Talking through an antibody interface on an Xre-type regulator

The target was an HTH-type transcriptional regulator, Xre, from Bacillaceae, possibly shown as one domain of a longer protein. Regulators of this family typically use a helix-turn-helix fold to bind DNA.

Target sequence: MSILAKRMRHIREIKGHSQTKVAHALGISNVQLSRYESSERKPDPDFIKNIADFYEVSTDYLLGIIDTYTHQHSDEIDKVLNDPELGLWFKDIKDSAPERQEELRQFWEFIKMKEKNRKPEDKQK

The site combined helices with the loops beside them. Its centre was basic, with K15, H17, K21 and H24 close together. D53 and E56 gave one edge an acidic character, while I14, A25, L26 and F54 offered greasy surface. G16, S18 and G27 lay in loops, where backbone groups were open to hydrogen bonding.

The binder was an antibody Fv, with a heavy chain (HC) and a light chain (LC), each numbered sequentially from its first residue.

Starting binder: VH: QVQLQQPGAELVMPGASVKLSCKASGYLFRSSSMHWVKQRPGEGLEWIGEIFLFNDRTNDNQKFKGKATLTVDKSSSTAYMQLSSLTSEDSAVYYCAREGVGYGAGGAMAYWGQGTSVTVSS VL: DIQMTQSPSSLSASLGGKVTITCKASQDIKKFLAWYQHKPGKGPRLLIHYADRLQPGIPSRFSGSGSGRDYSFSISNLEPVDIATYYCLQGQDSYTFGAGTKLELK

In the starting model, HC E50 and E99 formed salt bridges with target K21, and HC R30 formed one with target D53. HC F54 sat against target L26, N50, D53 and F54, while LC F32 covered H17 and S18. Structures and rankings alike were computed, reflecting predicted interface quality with no experiment behind them. Each mutant was compared with the best design so far, the incumbent.

The first mutant carried HC N55G and HC G106F. Introduced into this binder, the pair was a predicted setback for binding, and the incumbent stayed. N55, in CDR-H2, had used its side chain to hydrogen-bond the backbone of target A25; G55 made no steady contact. G106, in CDR-H3, had shared a backbone hydrogen bond with K15, whereas F106 rested against G16. The lost polar contacts probably mattered, but the two mutations were not separated.

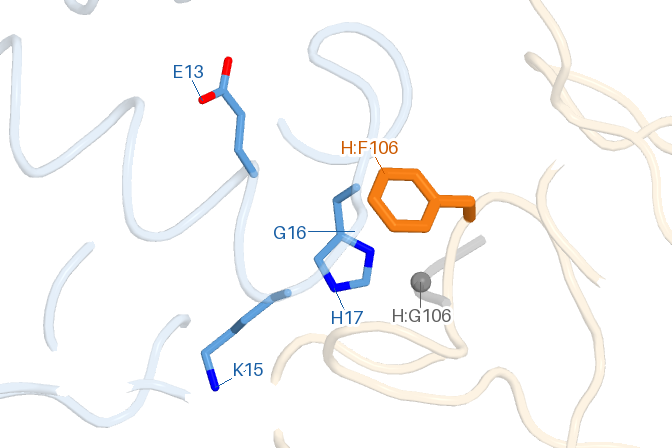
Close-up of HC G106F, with the old side chain gray, the new one orange, and target residues E13, K15, G16 and H17 blue. Each close-up shows one of several predicted models, with close polar atoms joined by dashes; the text follows the consensus of the predictions, so the two can differ.

Next came HC R30Y, in CDR-H1. With it, the binder was predicted to bind the target less avidly, so the incumbent was kept. R30 had paired with D53 and lain along E56, while its backbone hydrogen-bonded E56. Y30 kept only that backbone bond. The likely reason is charge: tyrosine cannot replace arginine's positive charge beside two acids.

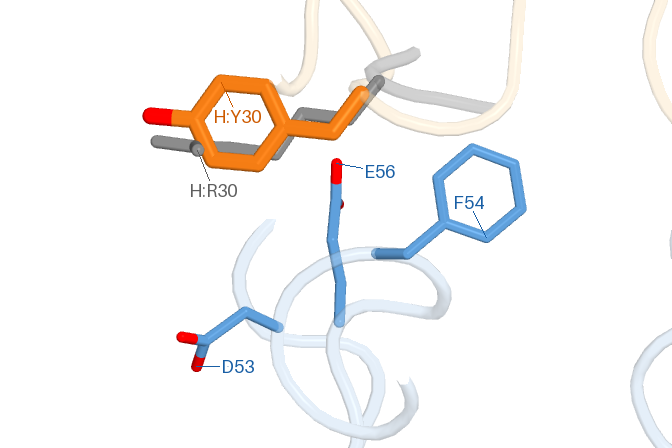
Close-up of HC R30Y with target residues D53, F54 and E56.

The HC H35Q mutant showed essentially unchanged predicted binding, and the incumbent stayed. H35, at the end of CDR-H1, had made only a marginal contact with K21, and Q35 made none that lasted. The pose moved: LC D93 gained hydrogen bonds to K21 and H24, while HC Y103 lost its contact with I14. With so little contact at position 35 to begin with, a small effect is unsurprising.

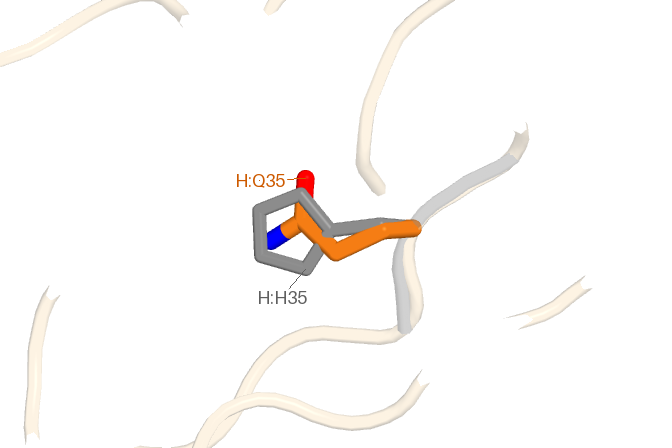
Close-up of HC H35Q, with the old binder laid onto the new pose and no target residue near enough to be drawn.

For the HC F52I mutant, in CDR-H2, the predicted strength of binding grew, and this design became the incumbent. F52 had touched K21, H24 and A25; I52 touched only A25. The pose shifted, and HC R57 moved its packing from G27 to A25. The contact list does not explain the gain, since the new side chain reached fewer residues than the old one.

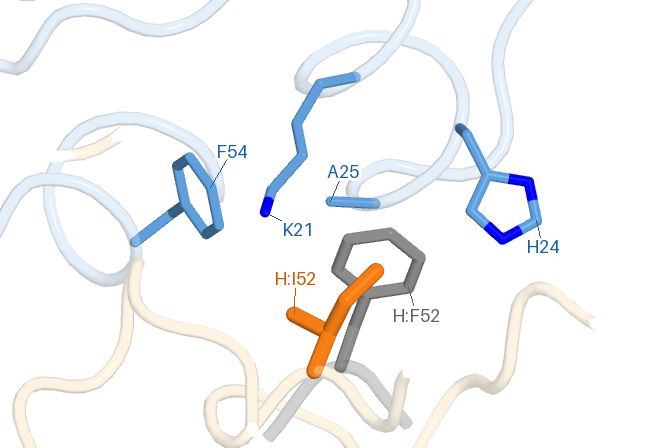
Close-up of HC F52I with target residues K21, H24, A25 and F54.

On that new background came HC R57Y, also in CDR-H2, and it underperformed the incumbent in predicted binding; I52 was carried on without it. R57 had hydrogen-bonded the backbone of H24 through its side chain and packed against A25. Y57 only packed against H24. HC I52 and N55 picked up contacts with H24, but HC T58 and N59 lost theirs. The loss of arginine's hydrogen bond is a plausible cause.

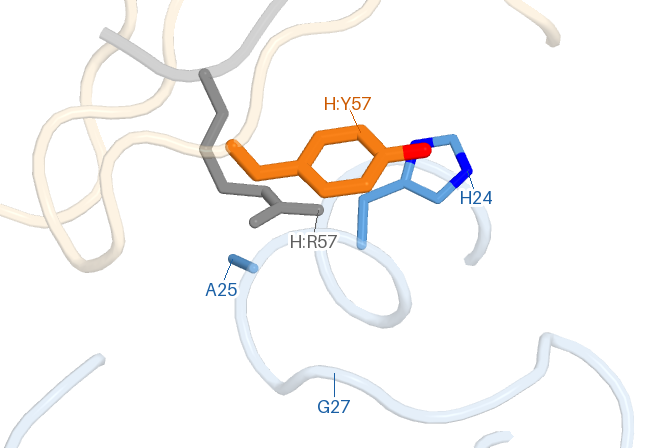
Close-up of HC R57Y with target residues H24, A25 and G27.

The same position returned in a double mutant, HC R57L with LC Q92S. Together they were a predicted setback for binding, and the incumbent stayed. L57 lay against H24 without the hydrogen bond, as a purely greasy side chain must. In CDR-L3, Q92 had bonded S18 through its backbone and T20 through its side chain; S92 kept only the first. Either loss could have contributed.

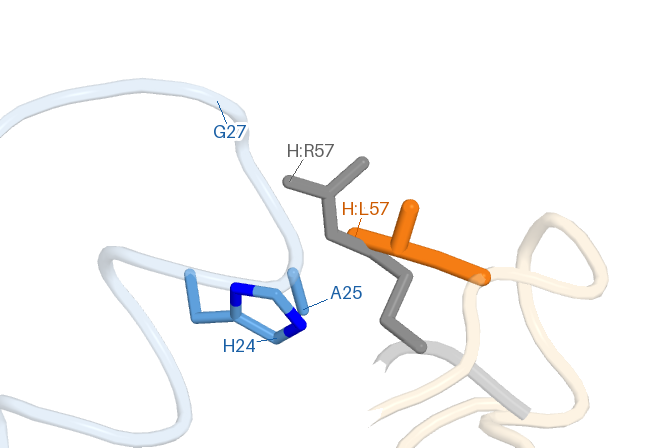
Close-up of HC R57L with target residues H24, A25 and G27.

HC N55D was then combined with HC G106S. With both, the binder was predicted to bind the target much less avidly, and the incumbent held. The incumbent's N55 bonded the backbone of A25, and its G106 paired backbone to backbone with K15. The mutant's complex could not be modelled with confidence, so there were no reliable new contacts to read and no way to assign blame.

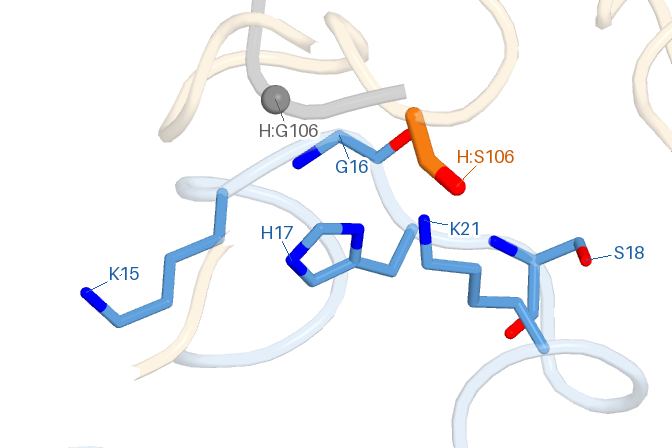
Close-up of HC G106S, with the mutant laid onto the earlier design's pose and target residues K15, G16, H17, S18 and K21.

The mutant with HC G104F and LC F32L showed strongly reduced predicted binding, leaving the incumbent in place. G104, in CDR-H3, had formed a backbone hydrogen bond with I14, and F104 made no steady contact. In CDR-L1, L32 kept S18 but lost H17. HC R57 also lost its bond to H24. Swapping glycine for a bulky ring may have disturbed the loop, though F32L could have shared in the damage.

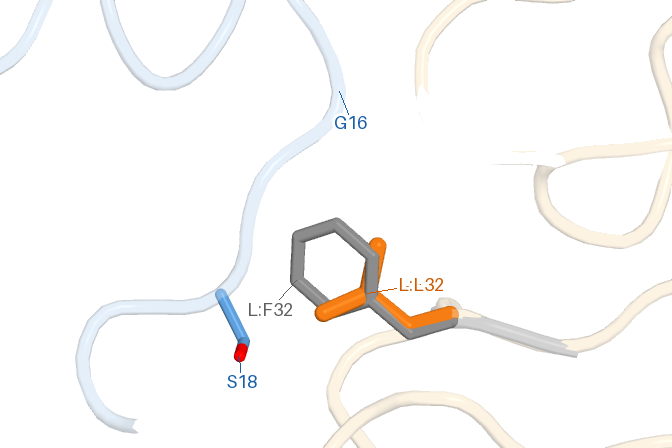
Close-up of LC F32L, with the old binder laid onto the new pose and target residues G16 and S18.

For the mutant with HC Y27I and LC Q92R, the predicted strength of binding shrank by a large margin, and the incumbent stayed. Y27, in CDR-H1, had no steady contact in this incumbent, and neither did I27. R92 kept the backbone bond to S18 but lost the side-chain bond to T20. An added positive charge near a basic surface may have been unwelcome, but this pair alone cannot prove it.

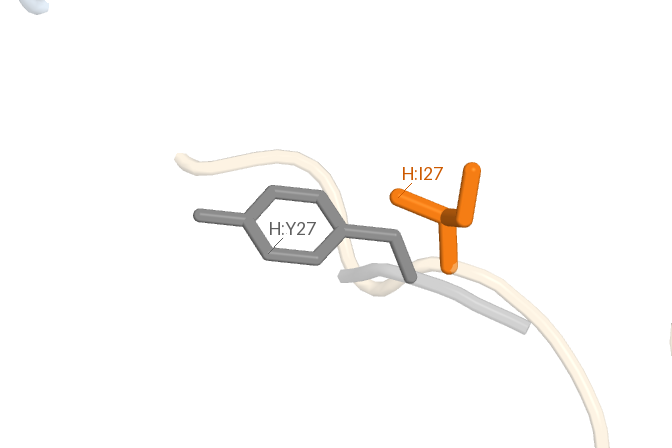
Close-up of HC Y27I, with the old binder laid onto the new pose and no target residue near enough to be drawn.

HC Y27F, tested alone, matched the incumbent in predicted binding and was not carried forward. The only difference between the two side chains is tyrosine's hydroxyl, and in this incumbent that group had no steady partner. F27 merely grazed E56. Little was there to lose, which fits the flat result.

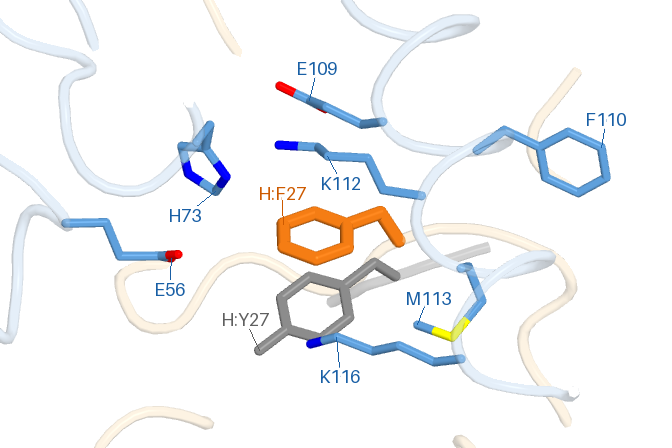
Close-up of HC Y27F, with the old binder laid onto the new pose and target residues E56, H73, E109, F110, K112, M113 and K116.

Then came HC F29S with HC V101T. Introduced together, they were a predicted improvement for binding, and both joined I52 in the incumbent. F29, in CDR-H1, had only brushed E56; S29 hydrogen-bonded it. Position 101, in CDR-H3, made no steady contact before or after. HC S31 gained packing against H17, while LC Y95 lost its bond to K21. A polar group facing an acid is a reasonable explanation, but V101T was never tested apart.

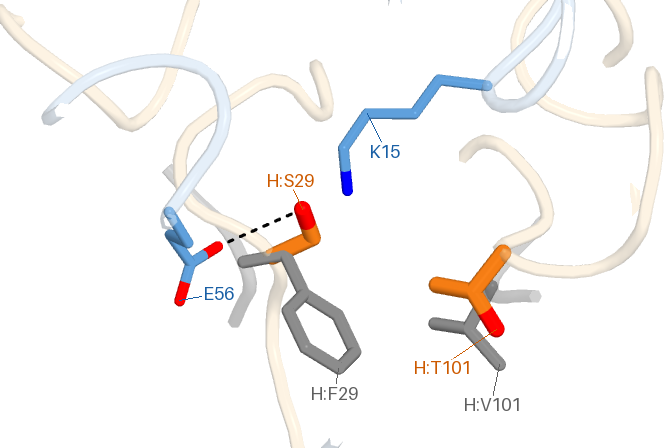
Close-up of HC F29S and V101T, with the old binder laid onto the new pose and target residues K15 and E56.

Against this incumbent, HC S33P was paired with HC G107E. With them, the binder was predicted to bind the target far less avidly, and the incumbent stayed. S33 had hydrogen-bonded K21; P33, with no hydroxyl, could only pack there. G107 had paired backbone to backbone with G16. E107 lost that but gained a salt bridge with K21 and a bond to the backbone of S18. New contacts evidently did not guarantee a better prediction.

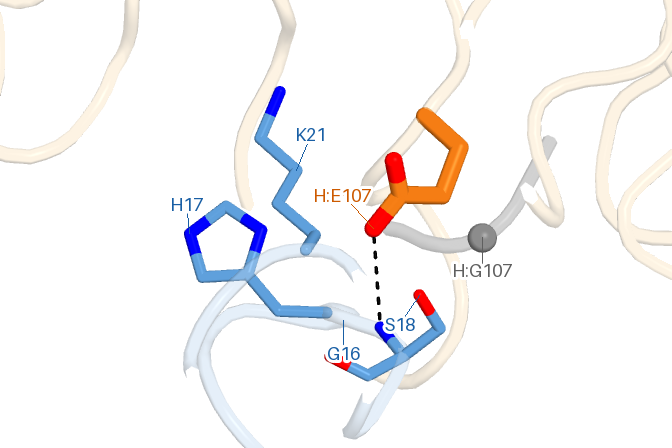
Close-up of HC G107E with target residues G16, H17, S18 and K21.

The mutant with HC S31Q and HC A105L showed greatly reduced predicted binding, so the incumbent held. S31 had bonded H17 through both backbone and side chain, and packed on H17 and target F54. Q31 kept F54, reached K15 and lost H17. L105 gained a backbone bond with K15, while HC S29 and S33 lost their bonds to E56 and K21. The longer glutamine may have fitted poorly, but A105L is equally open to suspicion.

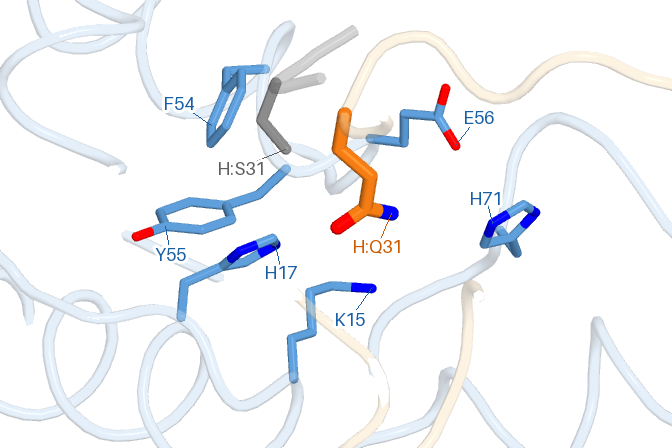
Close-up of HC S31Q with target residues K15, H17, F54, Y55, E56 and H71.

For the LC F32E mutant, a single change in CDR-L1, the predicted strength of binding shrank, and the incumbent stayed. F32 had covered H17 and S18; E32 touched only S18. Backbone bonds from HC G104 to I14 and from LC Q92 to S18 also disappeared. Losing the aromatic face beside H17 is the likeliest reason.

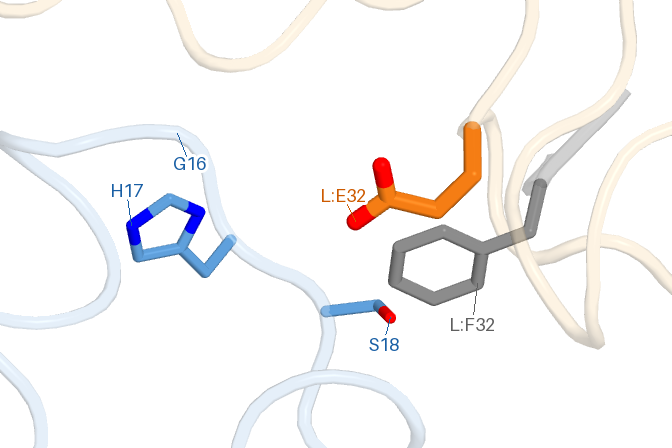
Close-up of LC F32E with target residues G16, H17 and S18.

HC Y27I came back, this time with LC F32Y, and the pair matched the incumbent in predicted binding; neither was adopted. In this incumbent Y27 did hydrogen-bond E56, and I27 lost that. Y32 kept F32's packing on H17 and S18 and added hydrogen bonds to R12 and the backbone of H17. The gain may have offset the loss.

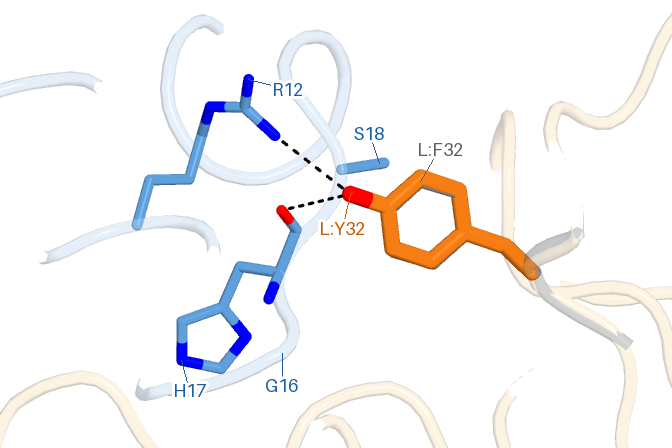
Close-up of LC F32Y, with the old binder laid onto the new pose and target residues R12, G16, H17 and S18.

HC S29T and HC G107L followed as a pair. They were a large predicted setback for binding, and the incumbent stayed. T29 only skimmed E56, losing the hydrogen bond S29 had made. L107 kept the backbone bond with G16 and packed on G16 and H17, yet HC S31 lost its side-chain bond to H17. Crowding by a larger side chain at 107 is possible, but the pair was not separated.

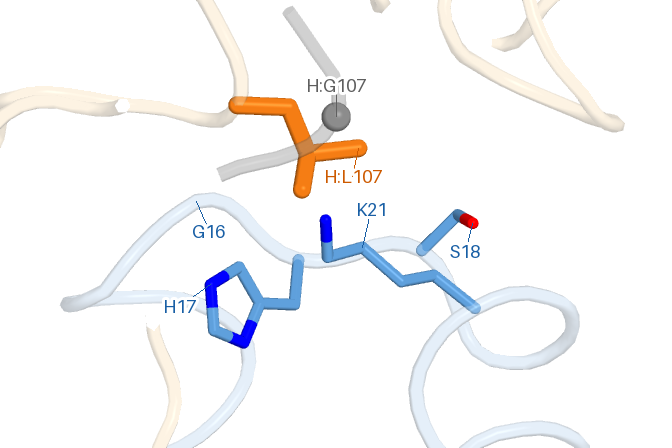
Close-up of HC G107L with target residues G16, H17, S18 and K21.

The overall best was therefore the starting binder with HC F52I, F29S and V101T. It was predicted to be far better than the start, with moderate confidence in its modelled interface.

Best design: VH: QVQLQQPGAELVMPGASVKLSCKASGYLSRSSSMHWVKQRPGEGLEWIGEIILFNDRTNDNQKFKGKATLTVDKSSSTAYMQLSSLTSEDSAVYYCAREGTGYGAGGAMAYWGQGTSVTVSS VL: DIQMTQSPSSLSASLGGKVTITCKASQDIKKFLAWYQHKPGKGPRLLIHYADRLQPGIPSRFSGSGSGRDYSFSISNLEPVDIATYYCLQGQDSYTFGAGTKLELK

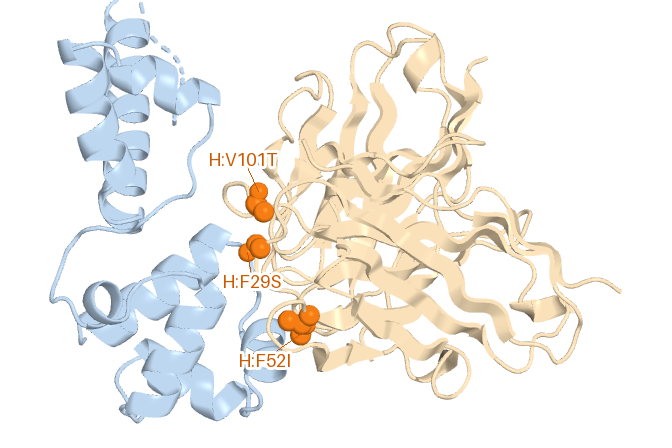
The whole final complex, with the target pale blue, the binder pale orange, and the side chains that differ from the start as orange spheres.

So what does this target want from a binder? The predictions favor acids at HC 50 and 99, which were never varied, against K21. They favor arginine at HC 30, facing D53 and E56, and arginine at HC 57, bonding the backbone of H24; tyrosine fell short at both. At HC 52, isoleucine beside A25 was preferred to phenylalanine. Small hydroxyl residues looked suitable at HC 29, 31 and 33, near E56, H17 and K21, though every test there was part of a pair. LC 32 seems to need an aromatic ring over H17: tyrosine held up where glutamate did not, and leucine failed in company. HC 27 looked tolerant.

The predictions advise caution with HC N55 and with glycines 104, 106 and 107, whose backbones met I14, K15 and G16. Every replacement there ranked worse, but always alongside a second mutation. Extra positive charge at LC 92 is also best avoided for now, on the strength of one paired test.